# Side-chain changes in a minibinder against a Parcubacteria Nudix hydrolase domain

The target was a Nudix hydrolase domain-containing protein from the Parcubacteria group.

Target sequence: MKIRLLKKSDIYEKLLNIVDANDNIIGVNSREEIHQNGWRHREIHVYFITPNKKIIFQHRAKDKDTFPDLLDATVGGHVEIGQSYAETAIKETEEETGVKINESDLRLINKIKKYSADKVTGKLNNALNSRYLYIYRGNINDLKIEAGKALGFETYTLDELMHLSTENQARFIPYILKFATTELAEFIKNLKL

Starting binder: PTPKEKNLMRLTIQVLKEMKKKHGRPFILPIPEFEKLLEIIKNQDVTDEELKKLIAERVVPVN

Predicted structure:
Amino acid sequence: MKIRLLKKSDIYEKLLNIVDANDNIIGVNSREEIHQNGWRHREIHVYFITPNKKIIFQHRAKDKDTFPDLLDATVGGHVEIGQSYAETAIKETEEETGVKINESDLRLINKIKKYSADKVTGKLNNALNSRYLYIYRGNINDLKIEAGKALGFETYTLDELMHLSTENQARFIPYILKFATTELAEFIKNLKL
Amino acid sequence: PTPKEKNLMRLTIQVLKEMKKKHGRPFILPIPEFEKLLEIIKNQDVTDEELKKLIAERVVPVN
């Protein structure tokens, strides 16, 4: 007799904080409603850097609603109610890479205001985004791929990023590549390893 | 979060969707009202129906 397979996707729709321009919490709603209405919310990115200063990017799954099949920050996620930016970065890092980190391992690069409209889906992304750096000393092959969300991870040196062909530039989410070749590159050059 | 807090979050999403559908405009739950609901569920046992009613009284339209 076959064991009954309970494929219960207990996907808890999660409440996110809605914030004003000064990052004060004003209310809550679901992720779906926030993106439909363009309400400002909180996000994080984490960029993994190796000790020899290679940057690790996440390769998005081909069936993602936005930016399918493109290279993205190593880790990204929305800040849920009750969580800080740093707590979210720690949680998403473990979920998306399998790596357990502490808040003291994170280096804040900056926090930015971000707004975009996806013409295909109609989703609006109005966010305050905290961008962190993490120095990853493990093997890239030990990073765990979150099933159904990513195809894997790719590494690049700064020199490679600065000399990409137009075709290879198109493999990246545009604002991720712009950040990587400007602000992130400058942050990495000033790191003391 | 606790099981009660997860249930509050789940029901809050449901009520916000229902109010949007009913009124044809988006709603939010203001953070002070969410905090009051957290205190209520901490101090008493409420049914899902009772909690949905409490949430519905506290959400506000946007725009």

All structures and binding effects described here were computed rather than measured.

## The first helix and the adjoining loop

Taken alone, the L16V mutant was predicted to bind far less tightly than the starting design, which served as the initial reference. Leu16, in the binder's first helix, had rested against target Asn29, but valine yielded no reliable complex. Its shorter side chain, branched next to the backbone, may have reached less far and suited the helix less well.

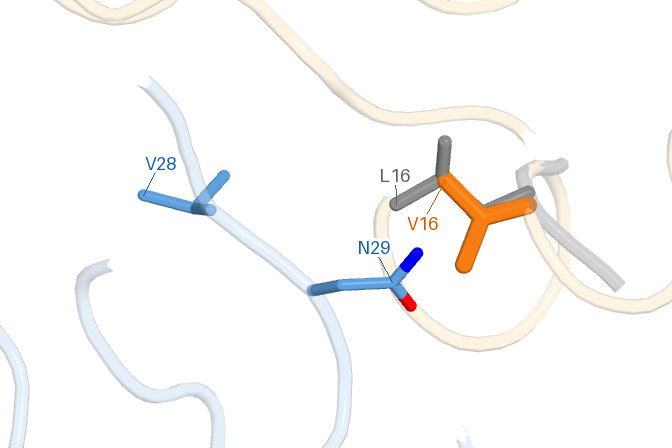
Mutation L16V near target Val28 and Asn29, with the old side chain gray, the new one orange and target residues blue. In every panel, a dashed line is a polar contact in that particular model; the text follows the consensus of the predictions, so the two can differ.

Grafting I28V onto the reference loosened its predicted grip. Ile28, in the binder's loop, had touched target Ile18 and Trp39, whereas the mutant could not be placed with confidence. Losing one methyl group perhaps left this hydrophobic patch underfilled.

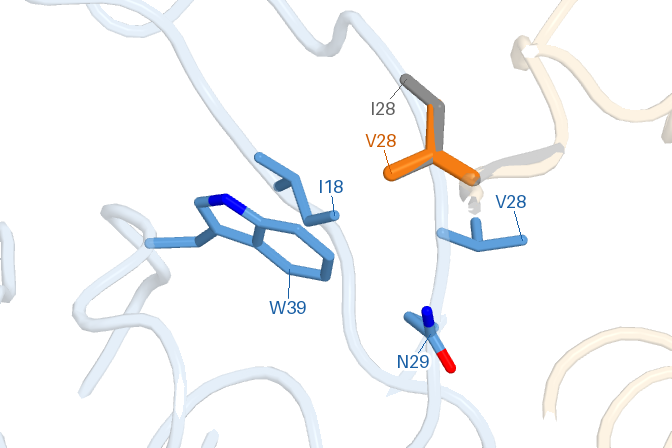
Mutation I28V with target Ile18, Val28, Asn29 and Trp39.

With K6E, binding was expected to be comparable, and the reference was retained. Neither lysine nor glutamate at this first-helix position made a lasting target contact, which probably explained why reversing the charge mattered so little.

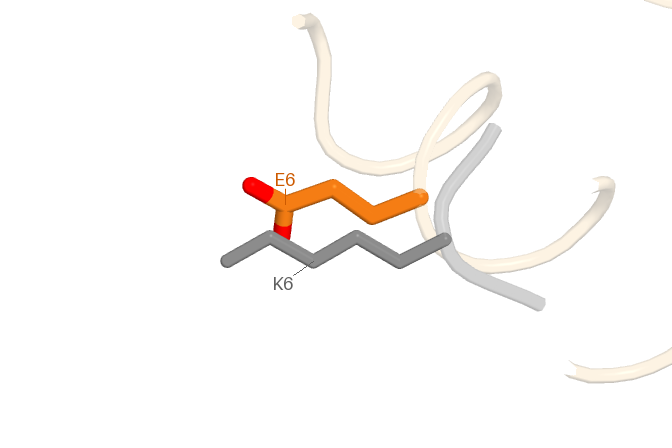
Mutation K6E, with no target residue close enough to draw.

Per the model, K6E, M9F and T12I together probably enhanced recognition, and this mutant became the reference. Glu6 still had no steady partner. In the same helix, Phe9 took over methionine's contacts with target Leu15 and Ile81, and Ile12 replaced threonine against Leu15. Since K6E alone had been neutral, fuller nonpolar coverage of this patch was the likely benefit, though the shares of Phe9 and Ile12 could not be separated.

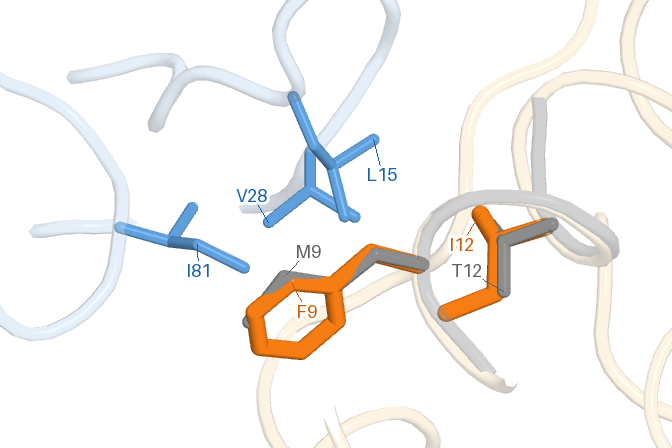
Mutations M9F and T12I with target Leu15, Val28 and Ile81.

## The acidic patch and the loop backbone

Due to K20R, F27Y and L29F, the modelled interaction was undermined. In the first helix, Arg20 kept lysine's salt bridge to target Glu33 but lost its hydrogen bond to Gln36. In the loop, Tyr27 and Phe29 preserved the backbone hydrogen bonds to target Asn29 and Val28, respectively. The missing bond may have contributed, but no single mutation could be blamed.

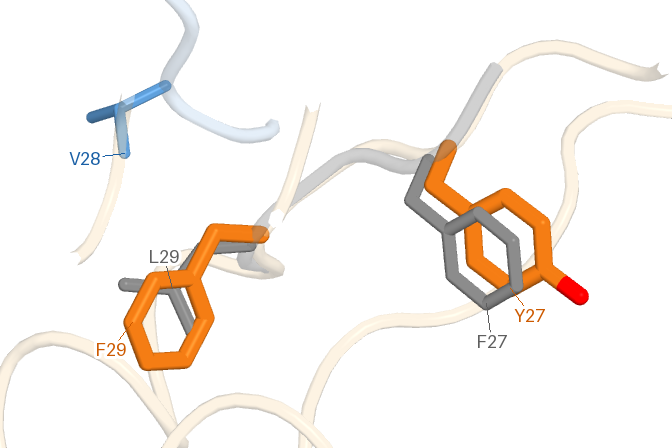
Mutations L29F and F27Y with target Val28.

On its own, K17E was predicted to bind less tightly than the reference. Lys17, in the first helix, had formed a salt bridge with target Glu13. Glutamate gave up that pairing and put a negative charge near target Glu33, apparently exchanging attraction for repulsion.

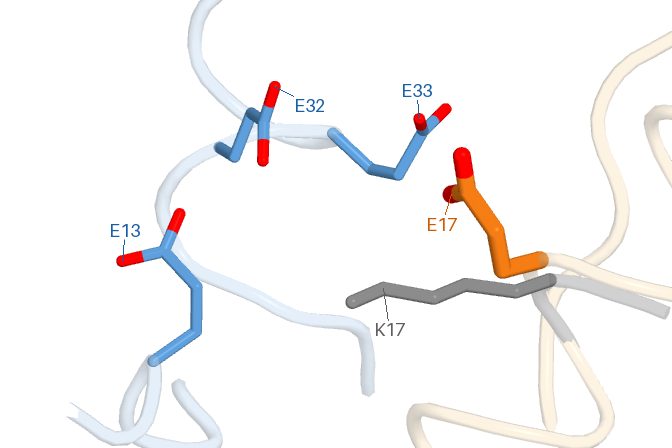
Mutation K17E with target Glu13, Glu32 and Glu33.

Introducing L29I greatly loosened the computed grip. Binder Leu29 had both lain against target Val28 and hydrogen-bonded to it, backbone to backbone, but its isomer gave no trustworthy binding arrangement. Moving the branch closer to the main chain may have crowded this pairing.

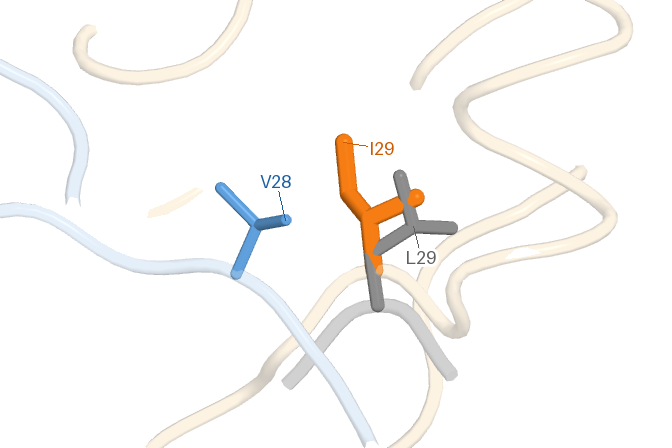
Mutation L29I with target Val28.

## Packing around Trp39 and Leu15

With P26W, binding was expected to be much poorer. Pro26, in the binder's loop, had nestled against target Asn37 and Trp39, and the mutant's position on the target was uncertain. Tryptophan added considerable bulk and removed proline's restraint on the backbone, either of which could have disturbed the fit.

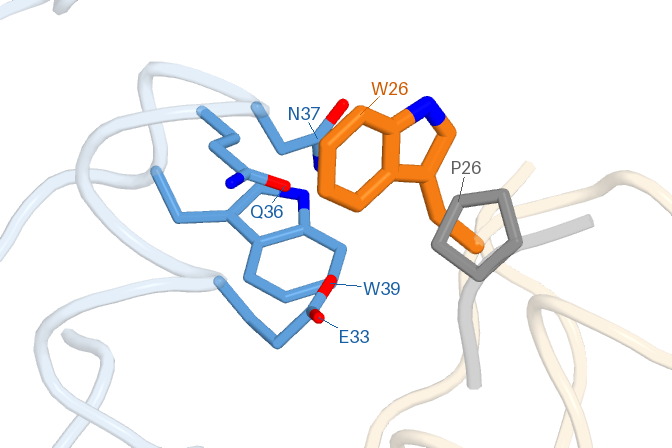
Mutation P26W with target Glu33, Gln36, Asn37 and Trp39.

In the model, F9K probably impaired recognition. Lysine still reached target Leu15 and Ile81 from the first helix, as phenylalanine had. The partners were the same, but a slender chain with a charged tip was presumably a poorer match for them than a broad nonpolar ring.

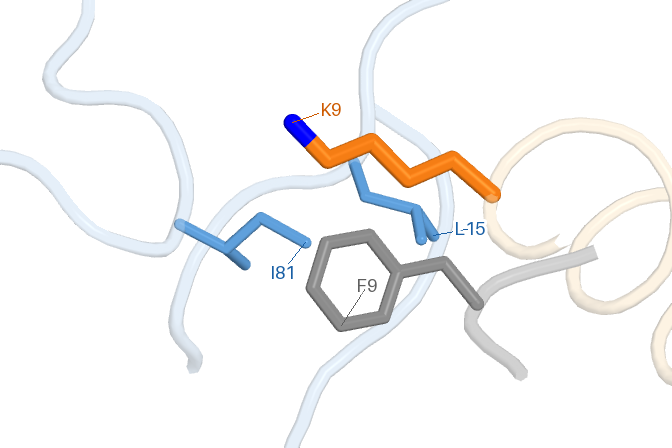
Mutation F9K with target Leu15 and Ile81.

I28L weakened the predicted interaction. The loop's leucine held on to target Ile18 but, unlike isoleucine, missed Trp39. Together with the valine result, this suggested that the site was sensitive to shape as well as size.

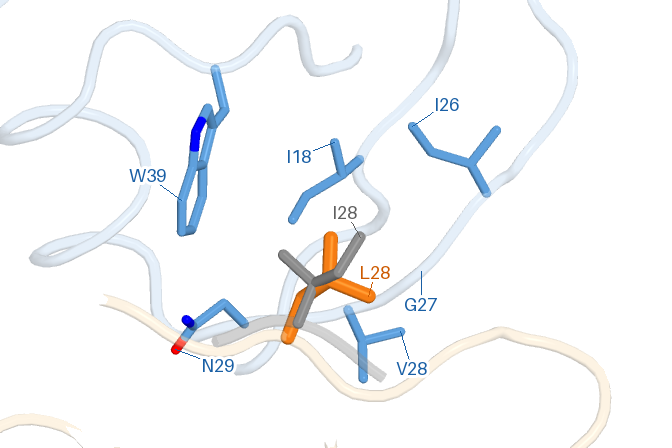
Mutation I28L with target Ile18, Trp39 and Ile26 through Asn29.

The P26M mutant was predicted to bind far less tightly than the reference. Proline's contacts with target Asn37 and Trp39 again gave way to an unreliable complex. Because flexible methionine fared as badly as bulky tryptophan, the loop probably depended on proline's compact, rigid ring.

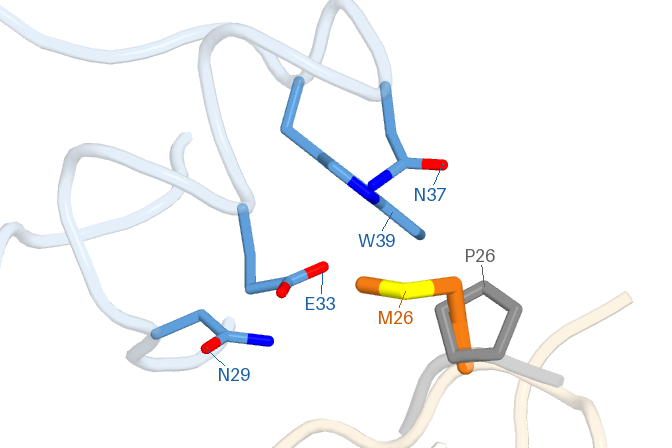
Mutation P26M with target Asn29, Glu33, Asn37 and Trp39.

## Along the target strand at Ile26 to Val28

Grafting I28L, L29Q and I31K onto the reference left its predicted grip about the same, and none was kept. Leu28 again touched only target Ile18, while Gln29 maintained both the packing and the backbone bond with Val28. In the binder's second helix, Lys31 kept isoleucine's contact with target Ile25 and backbone bond to Ile26, but no longer packed against Ile26 or Gly27. As I28L alone had been unfavorable, one or both of the other mutations may have compensated.

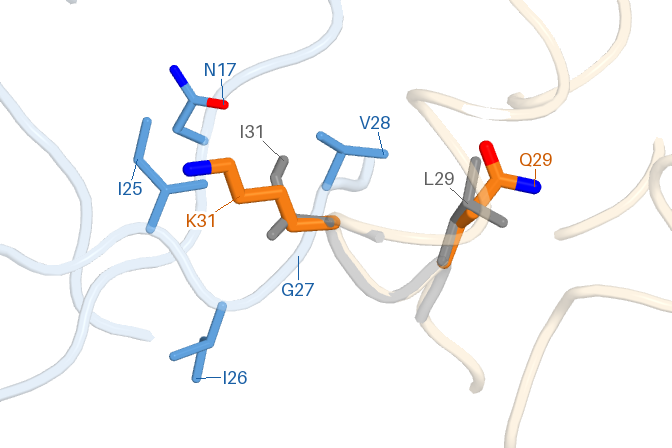
Mutations I31K and L29Q with target Asn17 and Ile25 through Val28.

With P30I, binding was expected to be far poorer. Both proline and isoleucine at this loop position only grazed target Ile26 and Gly27, yet binder Ile28 lost touch with Trp39. Proline's role was probably indirect, shaping the backbone between two residues that hydrogen-bonded to the target strand.

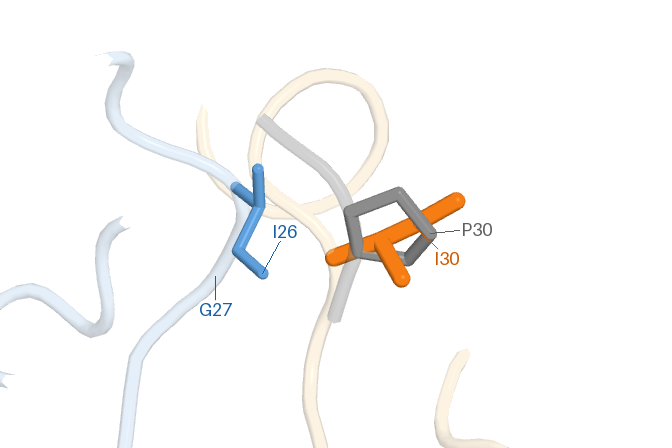
Mutation P30I with target Ile26 and Gly27.

Per the model, combining L16M, K17D and V62T probably impaired recognition severely. Binder Leu16 had met target Asn29, Lys17 had paired with Glu13, and Val62, near the binder's C-terminus, had leaned on Trp39. No dependable complex emerged for the mutant. Aspartate repeated the charge reversal of K17E, but the damage could not be assigned to one mutation.

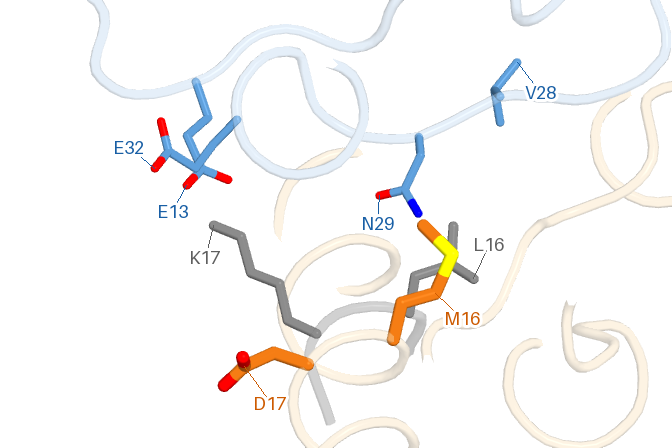
Mutations L16M and K17D with target Glu13, Val28, Asn29 and Glu32.

L29M reinforced the modelled interaction and was carried into the reference. Methionine preserved leucine's packing and backbone bond with target Val28, while neighboring binder Ile28 gained a contact with Gly27 and lost the one with Trp39. An unbranched side chain may have let the loop settle against the strand, consistent with the earlier tolerance of Gln29 in combination. The Trp39 contact of Ile28 thus appeared dispensable.

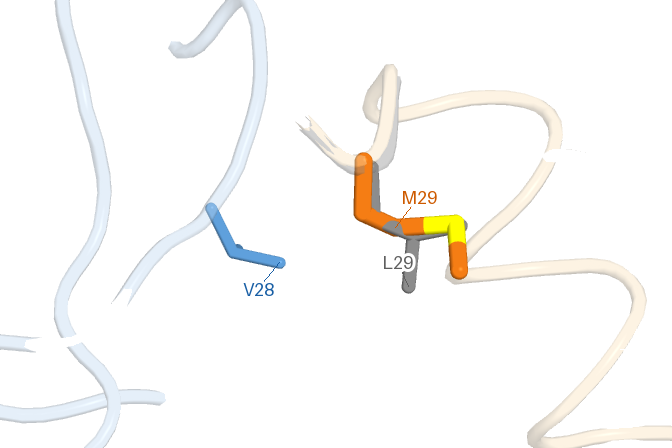
Mutation L29M with target Val28.

Added alone, I31Q was predicted to bind more tightly, and the mutant became the reference. Glutamine, in the second helix, matched isoleucine's packing against target Ile25 and Ile26 and its backbone bond to Ile26. These unchanged contacts did not explain the gain.

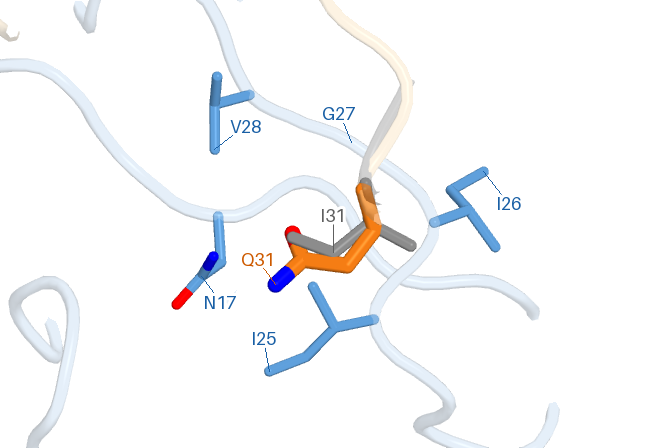
Mutation I31Q with target Asn17 and Ile25 through Val28.

## The first helix between Glu13, Leu15 and Ser30

Placing I13H on the reference sharply loosened its predicted grip. Binder Ile13 had touched target Glu13, Leu15 and Ser30, and histidine lost Leu15. The Lys17 salt bridge to target Glu13 and the contact of binder Phe34 with Leu15 also disappeared, suggesting that the polar ring unsettled the surrounding interface.

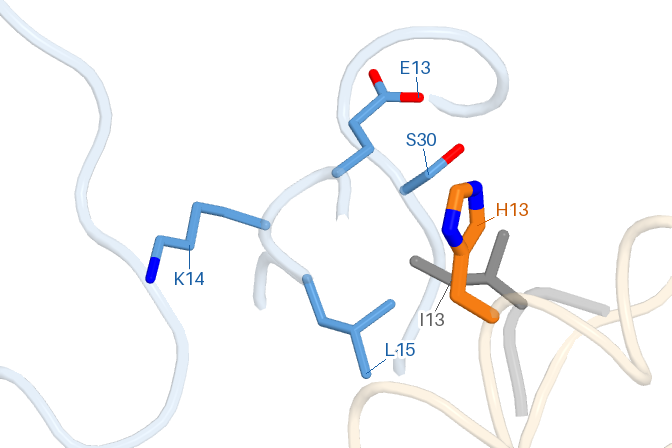
Mutation I13H with target Glu13, Lys14, Leu15 and Ser30.

With I13T, binding was expected to be much poorer. Of isoleucine's three partners, threonine retained only target Glu13, and binder Phe34 again parted from Leu15. Threonine shared isoleucine's branching but was smaller and polar, so both substitutions pointed to a need for nonpolar bulk here.

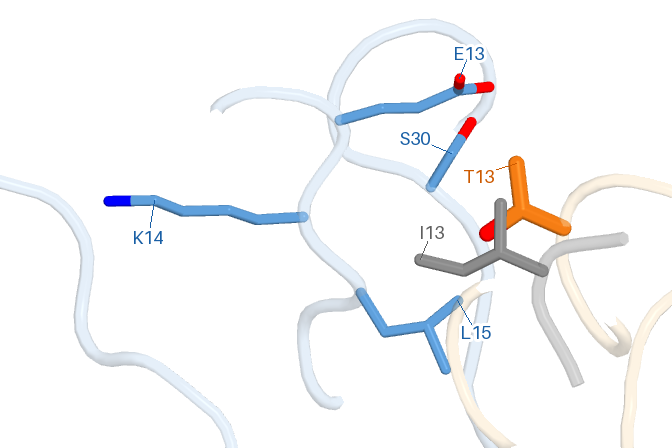
Mutation I13T with target Glu13, Lys14, Leu15 and Ser30.

## What the predictions favored

The best design carried K6E, M9F, T12I, L29M and I31Q. Its interface was modelled with confidence, and it was predicted to bind far better than the starting design.

Best binder: PTPKEENLFRLIIQVLKEMKKKHGRPFIMPQPEFEKLLEIIKNQDVTDEELKKLIAERVVPVN

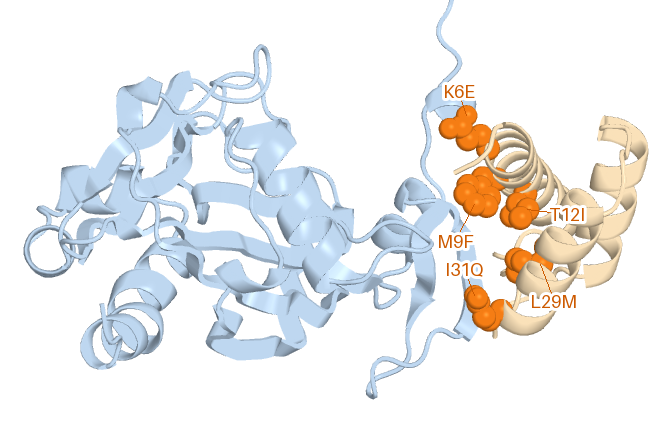
The complete complex, with the target pale blue, the binder pale orange and side chains that differ from the start as orange spheres.

The predictions favored a hydrophobic cluster of binder Phe9, Ile12, Ile13 and Phe34 around target Leu15, with both phenylalanines also reaching Ile81. Nearby, leucine was preferred to valine at position 16. Positive charges from Lys17 and Lys20 complemented target Glu13 and Glu33, while position 6 accepted either charge.

Along the target strand, binder residues 27, 29 and 31 supplied backbone hydrogen bonds, with unbranched methionine favored at 29 and glutamine at 31. Isoleucine suited position 28 against target Ile18, and Pro26 and Val62 covered Trp39.

The models argued against polar or charged side chains at binder positions 9 and 13, an acid at 17, valine or leucine alone at 28, isoleucine at 29, and replacing proline at 26 or 30.